The target is ribonuclease H: MNDSPKKVLIYTDGACSGNPGSGGYGTVLIYNNHRKELSGGFRLTTNNRMEMMAAIVGLETLTIKCAVTLYTDSRYLVDAITKGWAKKWKANGWKRNAKENAKNPDLWEKLLDLCSQHEVDFVWVKGHAGHQENEYCDRLAVRASQQTNLPSDEVYENKGIET

The starting antibody Fv, with its heavy (H:) and light (L:) chains each numbered sequentially: VH: QVQLVQSGAEVKKPGASVKVSCKASGYTFTKHFMHWVRQAPGQGLEWMGYINIKLSLTNYHQNFKDRVTMTRDTSISTAYMELSRLRSDDTAVYYCARAMFPNTYRDPLDPWGQGTTVTVSS VL: DIVMSQSPSSLSASVGDRVTITCKSSQSVLYDDVLENLLAWYQQKPGKSPKLLIYWADELNSGVPDRFSGSGSGTDFTLTISSLQPEDFATYYCQQSLDGVTFGQGTKLEIK

This is the structural model for those sequences.
């Protein structure tokens, strides 16, 4: 009986100095007594992209199938996953409707693939309402966004992707 | 199969408190937010707030913020709404209503409990 | 609060009629990130709790007869009953969920 997936807690937050603007993500993973912190920044990106990146980088560290509880204050992230919108966009060739494309298809492709590899439960938390690890992730994200010589969010900058 | 069953009718005097219970069944109780809505006789629906059942975090409408407390007991899948310092204009049917989708807010409400009549009179 | 105004406050109609009820919000209820209107319609019969009919402006809830439909976007929304039945006598409410929750004042539908 060794088929129980590892239980992992992931806390996330994204920050952006405008929308678009310089941005950063902060991610904390907790498994038993182990804690890992991740962060990174981009010179020109969006708030929603940084919220998604925080989740993606956290899930990307997992090398085996895990049972993940992922805490975020991103309504965009949780709603699109739990209400089935992201899967619908993918099934429809990343079209929102006949005239408009879904936003952030590059990141949604990555995130949905990671969600297929793990058992991920996305849990919304109200931003800055006393959830200590998400508040810590906000500080990581803000700090990352304020670094000098930030890399480009290349897909966003090259395509002029809508926020 | 998804059901919300509320506690029975209450008669209270002004100044008292009332605590209405809402027992959930047929779904994972901790995965959905719970809303409370009231309806005074002959009036429309008035949203009071919600509780994030998993985290026990609340958001109250400002009209109730100083008098309402929303709690839950996950061991018995029951949500509670307590309204203090009752006045005659608090006479209403009080409903619990589940956020339709798991782990989110800004949802339509489905299902609703059967309602609990609270009458406040001298 | 986003104010939800329904029109008319009441109406009378006959079995078989097409009925429309409107709901106007004081500001857009469009969730721009995903292009969905966070507007729902409920039916409430006397002595009963509300029943969800339509959500996201135009999605028919499971088990709701297809004579009910919703349309609109932004600030202006319509509930339509294409062929009124005797069991449709009720009060109807719109609801926004973009910023908190607010309900319209209700529309009482009476059968002639």
């Amino acid at each position: 009986m060794n088929d129980s997936p590892k239980k992992v807690l992931i806390y996330t937050d994204g920050a952006c100095s405008g929308n678009p603007g310089s941005g950063g993500y902060g991610t904390v993973l907790i498994y038993n007594n182990h804690r890992k912190e991740l962060s990174g920044g981009f010179r020109l990106t969006t708030n929603n992209r940084m919220e998604m990146m925080a989740a993606i980088v956290g899930l990307e560290t997992l090398t085996i199938k895990c049972a993940v509880t992922l805490y975020t204050d991103s309504r965009y992230l949780v709603d699109a996953i739990t209400k089935g919108w992201a899967k619908k966009w993918k099934a429809n060739g990343w079209k929102r409707n006949a005239k408009e494309n879904a936003k952030n298809p590059d990141l949604w492709e990555k995130l949905l693939d990671l969600c297929s590899q793990h058992e991920v439960d996305f849990v919304w938390v109200k931003g800055h309402a006393g959830h200590q690890e998400n508040e810590y992730c906000d500080r990581l994200a803000v700090r990352a966004s304020q670094q000098t010589n930030l890399p480009s969010d290349e897909v966003y900058e090259n395509k002029g992707i809508e926020t | 199969q998804v059901q919300l069953v509320q506690s029975g009718a209450e008669v209270k005097k002004p100044g008292a408190s009332v605590k209405v219970s809402c027992k959930a069944s047929g779904y994972t109780f901790t995965k959905h937010f719970m809303h409370w809505v009231r309806q005074a006789p002959g009036q429309g629906l008035e949203w009071m707030g919600y509780i994030n059942i998993k985290l026990s975090l609340t958001n109250y409408h400002q009209n109730f913020k100083d008098r309402v407390t929303m709690t839950r007991d996950t061991s018995i899948s029951t949500a509670y709404m307590e309204l203090s310092r009752l006045r005659s204009d608090d006479t209403a049917v009080y409903y619990c209503a589940r956020a339709m989708f798991p782990n989110t807010y800004r949802d339509p409400l489905d299902p609703w409990g059967q309602g609990t009549t609270v009458t406040v009179s001298s | 609060d986003i104010v939800m105004s329904q029109s008319p406050s009441s109406l009378s109609a006959s079995v078989g009629d097409r009925v429309t009820i409107t709901c106007k919000s004081s500001q857009s209820v469009l969730y721009d990130d995903v292009l969905e209107n966070l507007l729902a319609w409920y039916q409430q019969k006397p002595g009963k709790s509300p029943k969800l009919l339509i959500y996201w402006a135009d999605e028919l809830n499971s088990g709701v007869p297809d004579r009910f439909s919703g349309s609109g976007s932004g600030t202006d929304f319509t509930l339509t009953i294409s062929s009124l039945q005797p069991e449709d006598f009720a009060t109807y409410y719109c609801q926004q969920s973009l910023d908190g929750v607010t309900f319209g004042q209700g529309t009482k539908l009476e059968i002639k």

Every structure and effect here is a computed prediction, with nothing measured in a laboratory.

## Step 1: H:Leu57

Does aspartate in place of H:Leu57 leave binding increased, decreased or unchanged? Greatly increased, the prediction says. Leucine has no lasting contact, whereas aspartate hydrogen-bonds to the target's His131, so a polar acceptor seems to suit this spot. New bonds also form with the target's Lys126, Asp79 and Arg96 (target residues carry no prefix). This variant becomes the current lead.

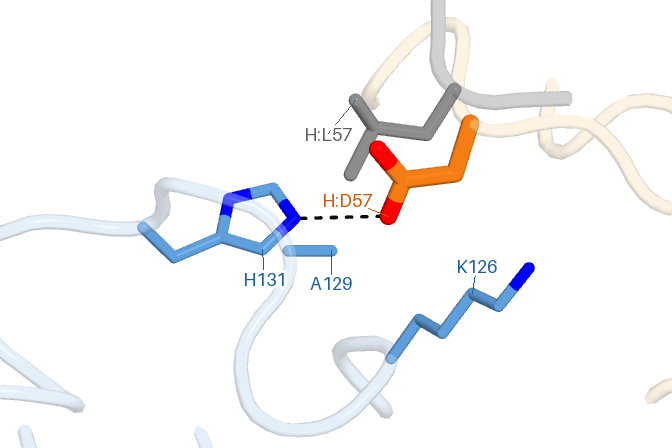
Aspartate (orange) in place of H:Leu57 (gray), with the target's Lys126, Ala129 and His131 in blue. Only one of the repeated predictions is pictured each time, with dashes for its possible hydrogen bonds; the text counts only contacts that most of the models share.

## Step 2: H:Tyr50 and H:Thr58

With alanine in place of H:Tyr50 and tryptophan in place of H:Thr58, does the antibody bind more or less avidly? More avidly, by prediction, and both changes carry forward. Alanine gives up a faint contact with Trp124, while tryptophan keeps threonine's backbone hydrogen bond to Lys126. Neither explains the gain directly, though H:Lys54 now meets Tyr71 and H:Asp57 settles against His131.

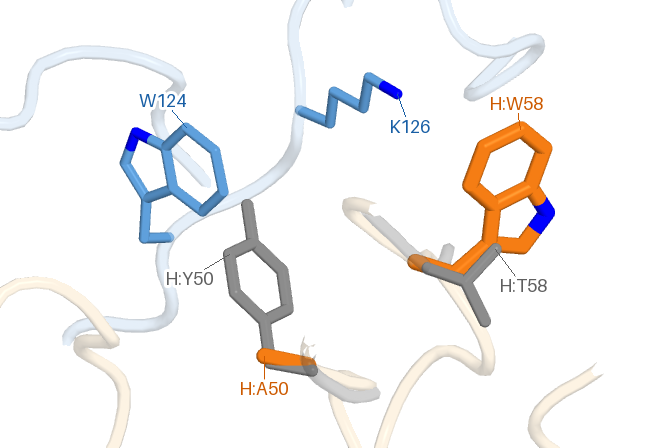
Tryptophan in place of H:Thr58 and alanine in place of H:Tyr50, with Trp124 and Lys126.

## Step 3: H:Tyr105

Does aspartate in place of H:Tyr105 favour or disfavour binding? It is predicted to favour binding, and joins the current lead. Tyrosine lies against Arg75 and Trp124 and hydrogen-bonds to the arginine. Aspartate still reaches Trp124 but makes a salt bridge with Arg75. That charge pairing probably outweighs the contacts lost elsewhere, with Tyr71, Asp79 and Arg96.

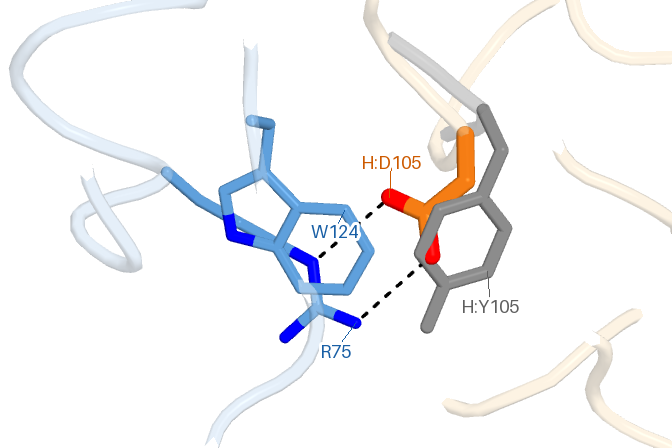
Aspartate in place of H:Tyr105, with Arg75 and Trp124.

## Step 4: H:Ala50, H:Asp107 and L:Leu35

What happens to the interaction with tyrosine in place of H:Ala50, asparagine in place of H:Asp107 and glycine in place of L:Leu35? The modelled interaction tightens, and all three changes are kept. The restored tyrosine only grazes Trp124 and Lys126, asparagine surrenders a salt bridge to Lys83, and glycine loses most of leucine's contact with Arg96 and Glu100. The benefit may lie nearby: H:Pro102 now rests on Thr82, and H:Thr104 hydrogen-bonds to Asp79 and Lys83. No single change can take the credit.

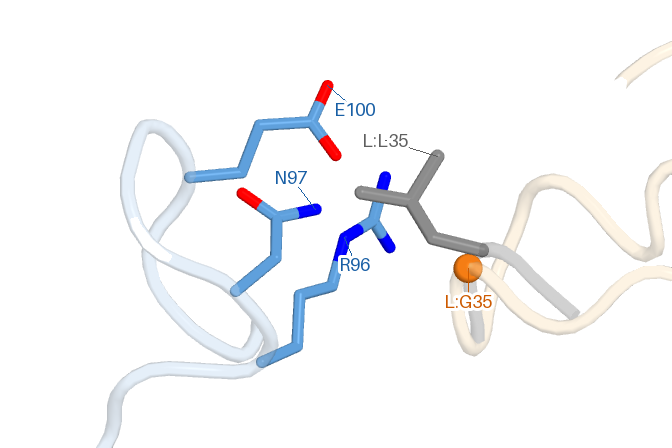
Glycine in place of L:Leu35, with Arg96, Asn97 and Glu100.

## Step 5: L:Tyr31

How would you classify the effect of phenylalanine in place of L:Tyr31? Predicted binding is about unchanged, so tyrosine stays. Removing the hydroxyl costs hydrogen bonds to Asp79 and the backbone of Arg75 and Tyr76, yet the ring nestles against those residues and Trp85. This suggests that the ring matters more than its hydroxyl.

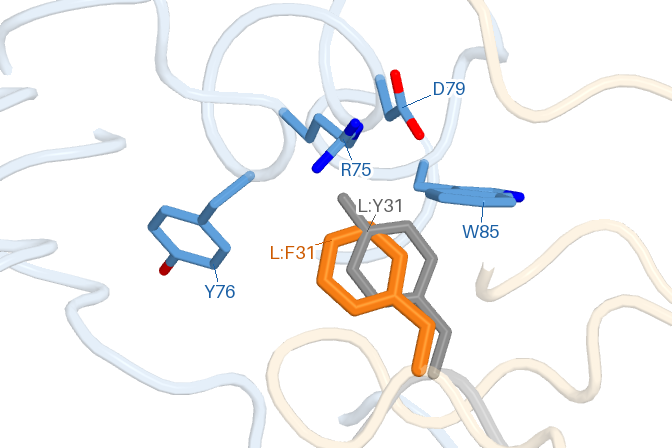
Phenylalanine in place of L:Tyr31, with Arg75, Tyr76, Asp79 and Trp85.

## Step 6: H:Arg106, L:Val34 and L:Glu36

Given glutamate in place of H:Arg106, leucine in place of L:Val34 and lysine in place of L:Glu36, is binding more or less avid? Far less avid, by prediction, and the current lead stands. Glutamate turns a like-charge encounter with Arg75 into a salt bridge, but sits near the negative Asp79. Leucine keeps valine's partners, Tyr76, Trp85 and Trp89, and lysine stays against Trp85. Elsewhere, heavy-chain packing slips at Val78, Thr82 and Val123. Repulsion or crowding could be responsible, but the changes cannot be separated.

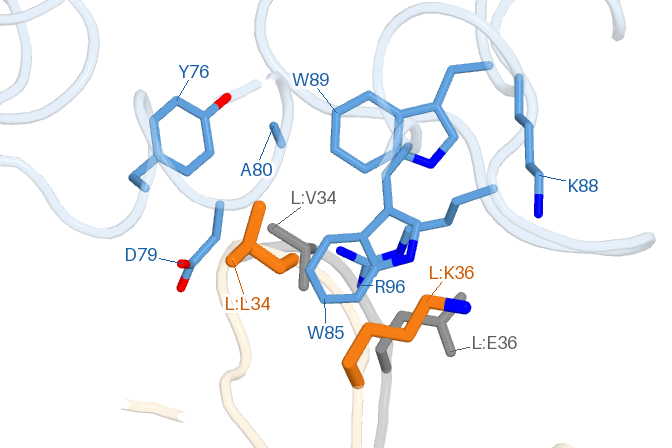
Leucine in place of L:Val34 and lysine in place of L:Glu36, with Tyr76, Trp85, Lys88 and Trp89.

## Step 7: L:Val34

Is binding favoured or disfavoured by glycine in place of L:Val34? It is computed to be disfavoured, so valine remains. Valine fits against Tyr76, Trp85 and Trp89, while glycine scarcely reaches the tryptophans. This aromatic patch appears to want a hydrophobic side chain, and a new salt bridge from L:Asp32 to Arg96 does not compensate.

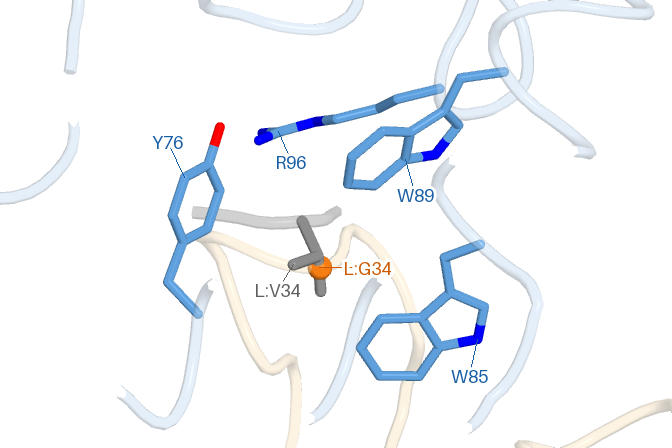
Glycine in place of L:Val34, with Tyr76, Trp85 and Trp89.

## Step 8: H:Lys54, L:Tyr31 and L:Asp33

What do aspartate in place of H:Lys54, histidine in place of L:Tyr31 and phenylalanine in place of L:Asp33 do to the interaction? They are predicted to loosen it, and none is kept. Aspartate loses lysine's contact with Val123. Histidine holds Asp79 and Trp85 but drops the bonds to the target backbone. Phenylalanine stays against Tyr76, forfeiting a hydrogen bond to Asn48 and a salt bridge with Lys103. Any of these losses might contribute.

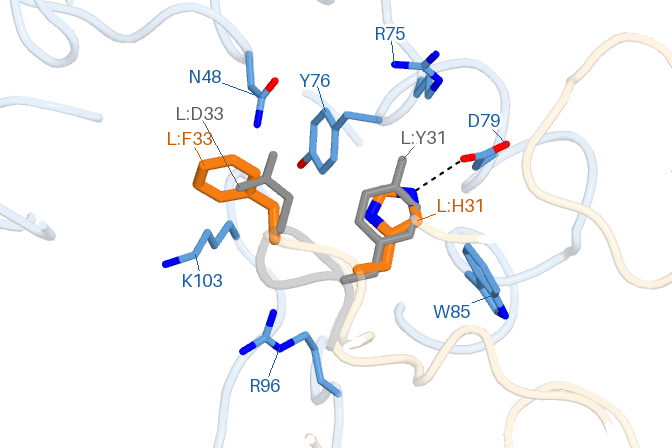
Phenylalanine in place of L:Asp33 and histidine in place of L:Tyr31, with Asn48, Tyr76, Asp79 and Lys103.

## Step 9: H:Asp105 and L:Glu36

With phenylalanine in place of H:Asp105 and lysine in place of L:Glu36, does binding increase, decrease or hold? Computed binding decreases, and the pair is set aside. Phenylalanine touches Arg75 and Trp124 but cannot form aspartate's salt bridge, a likely cost given step 3. Lysine contacts Trp85 as glutamate does, and its share is unknown.

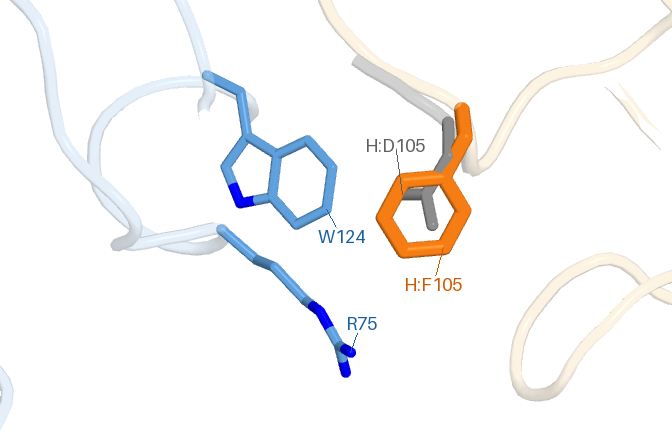
Phenylalanine in place of H:Asp105, with Arg75 and Trp124.

## Step 10: H:Phe101

Does tyrosine in place of H:Phe101 make the antibody bind more or less avidly? Apparently neither; predicted binding looks unchanged, and phenylalanine stays. Either ring leans on Lys83, and the added hydroxyl finds no new partner.

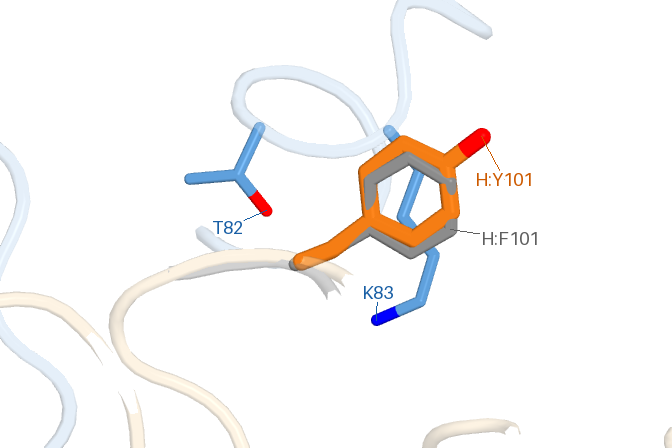
Tyrosine in place of H:Phe101, with Thr82 and Lys83.

## Step 11: H:Lys54

Would you say valine in place of H:Lys54 favours or disfavours binding? In the prediction it does neither, so lysine remains. The shorter valine only brushes Val123, which lysine rests against. A new hydrogen bond from H:Asn52 to the Trp124 backbone may offset that loss.

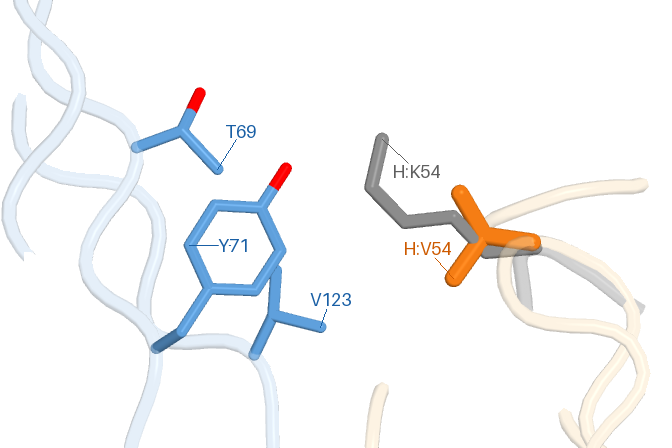
Valine in place of H:Lys54, with Thr69, Tyr71 and Val123.

## Step 12: L:Tyr31

What does asparagine in place of L:Tyr31 do to the interaction? It loosens the modelled interaction, and tyrosine is retained. Asparagine keeps none of tyrosine's contacts with Arg75, Tyr76, Asp79 and Trp85. Since phenylalanine is tolerated here, the position seems to need a ring's reach and surface more than polarity.

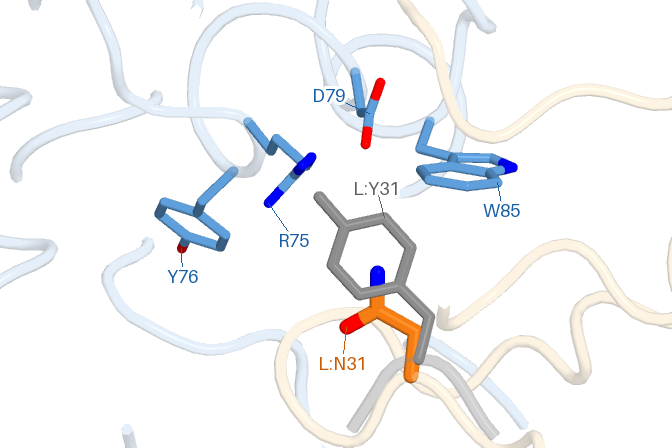
Asparagine in place of L:Tyr31, with Arg75, Tyr76, Asp79 and Trp85.

## Step 13: L:Glu59

Is binding increased, decreased or unchanged with aspartate in place of L:Glu59? It is predicted to be about unchanged, and the current lead stands. Glutamate only skims Lys88, so the shorter acid presumably gives up little by losing touch.

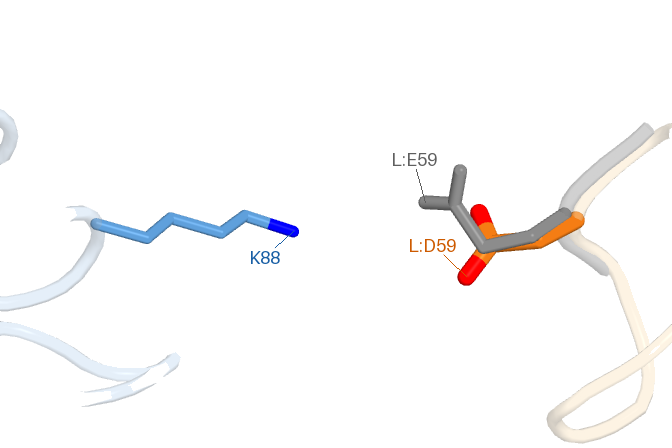
Aspartate in place of L:Glu59, with Lys88.

## Step 14: H:Asn52, H:Trp58 and L:Val101

Take aspartate in place of H:Asn52, threonine in place of H:Trp58 and threonine in place of L:Val101: is binding more or less avid? Neither, as computed, and none is adopted. Aspartate grazes Trp124 as asparagine does, the backbone bond from H:Trp58 to Lys126 fades to a slight contact, and the light-chain position has no stable partner either way. The tryptophan therefore looks dispensable, at least in this combination.

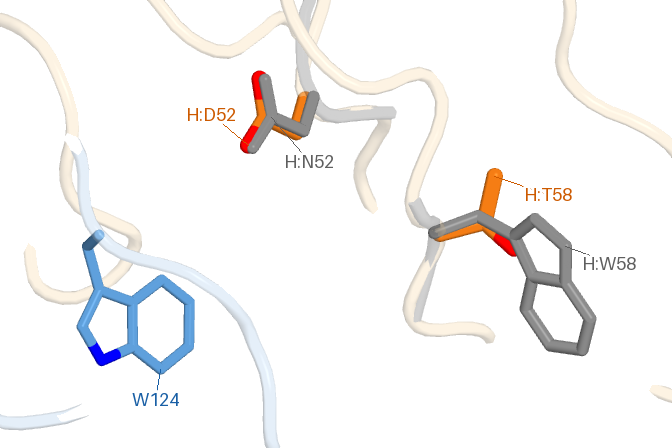
Threonine in place of H:Trp58 and aspartate in place of H:Asn52, with Trp124.

## Step 15: H:Asn103

Does valine in place of H:Asn103 work for binding or against it? It is predicted to do neither, and asparagine stays. Asparagine hydrogen-bonds to Asp121 and the Phe122 backbone while touching Phe122 and Val123. Valine loses the bonds but extends the packing to Val78, Thr82 and Trp124, apparently an even trade.

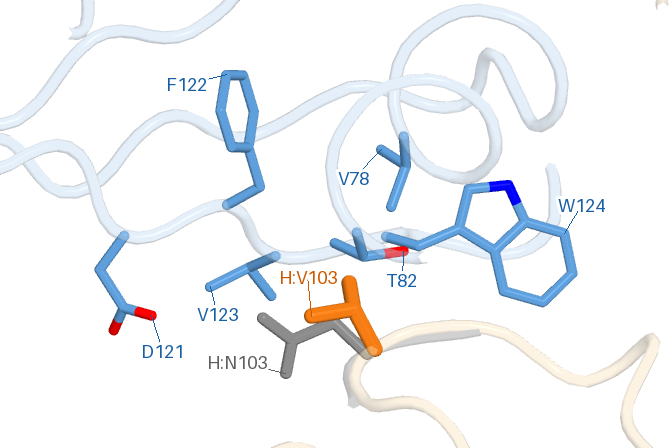
Valine in place of H:Asn103, with Val78, Thr82 and Asp121 through Trp124.

## Step 16: H:Phe101, H:Asn103 and L:Glu36

How does the interaction respond to isoleucine in place of H:Phe101, glutamate in place of H:Asn103 and arginine in place of L:Glu36? It loosens in the prediction, so all three are dropped. Isoleucine keeps the contact with Lys83 and adds Thr82. Glutamate loses asparagine's hydrogen bonds and brings negative charge near Asp121, while arginine, still against Trp85, brings positive charge near Lys88. Repulsion is a plausible cause, though neither clash is tested alone.

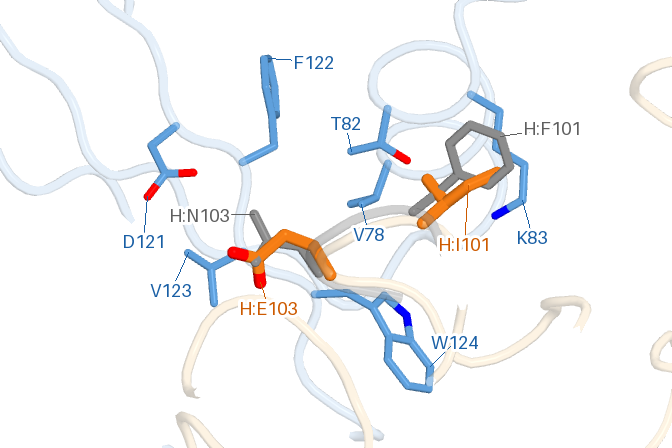
Glutamate in place of H:Asn103 and isoleucine in place of H:Phe101, with Thr82, Lys83, Asp121 and Phe122.

## Step 17: H:Asp105 and L:Gly35

How would you classify binding with glycine in place of H:Asp105 and isoleucine in place of L:Gly35? Sharply decreased, by prediction, and neither change is kept. Glycine abandons both the Arg75 salt bridge and the Trp124 contact. Isoleucine makes fuller contact with Arg96, but L:Asp32 loses its backbone bond to that residue. Losing H:Asp105 probably matters, although the isoleucine may add to the cost.

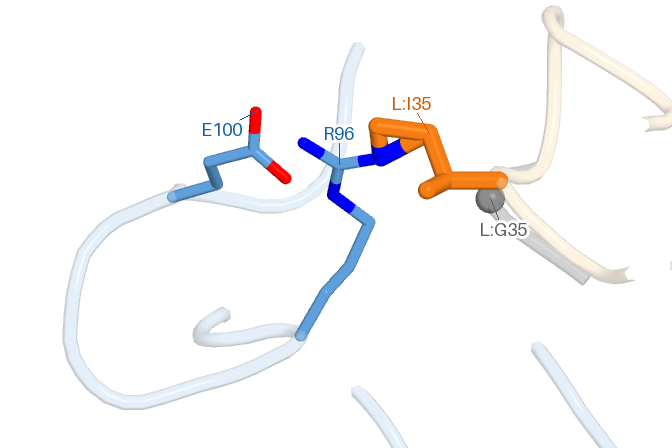
Isoleucine in place of L:Gly35, with Arg96 and Glu100.

## The resulting design

The best design overall is the one from step 4: VH: QVQLVQSGAEVKKPGASVKVSCKASGYTFTKHFMHWVRQAPGQGLEWMGYINIKLSDWNYHQNFKDRVTMTRDTSISTAYMELSRLRSDDTAVYYCARAMFPNTDRNPLDPWGQGTTVTVSS VL: DIVMSQSPSSLSASVGDRVTITCKSSQSVLYDDVGENLLAWYQQKPGKSPKLLIYWADELNSGVPDRFSGSGSGTDFTLTISSLQPEDFATYYCQQSLDGVTFGQGTKLEIK

It differs from the start by H:Asp57, H:Trp58, H:Asp105, H:Asn107 and L:Gly35. It is predicted to bind far better, with a confidently modelled interface.

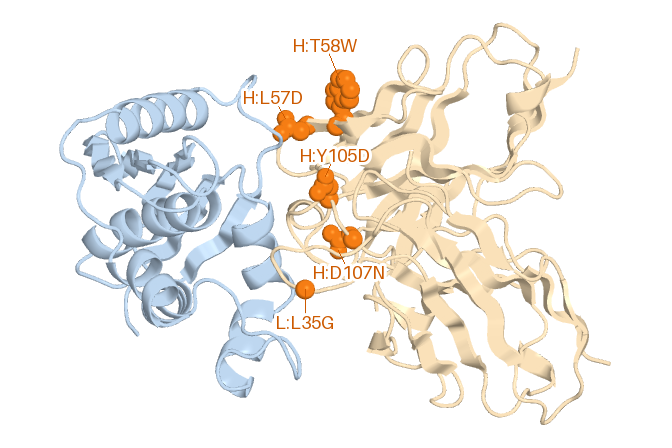
The whole complex, with the target pale blue, the binder pale orange and side chains that differ from the start as orange spheres.

So what does this target want? The predictions favour aspartate at H:57, hydrogen-bonded to His131, and at H:105, paired with Arg75 beside Trp124. They favour a tyrosine or phenylalanine ring at L:31, against Asp79 and Trp85, and a hydrophobic side chain such as valine at L:34, among Tyr76, Trp85 and Trp89. Each preference rests on a change made alone. At H:103, either hydrogen-bonding asparagine or nonpolar valine serves, and H:54, H:101 and L:59 tolerate the single changes tried.

The predictions disfavour stripping the side chain from L:34 or replacing the L:31 ring with a small polar group. Less certainly, because these changes come in combinations, they argue against glutamate at H:103 or H:106, near the target's own acids, against losing L:Asp33, and against positive charge at L:36.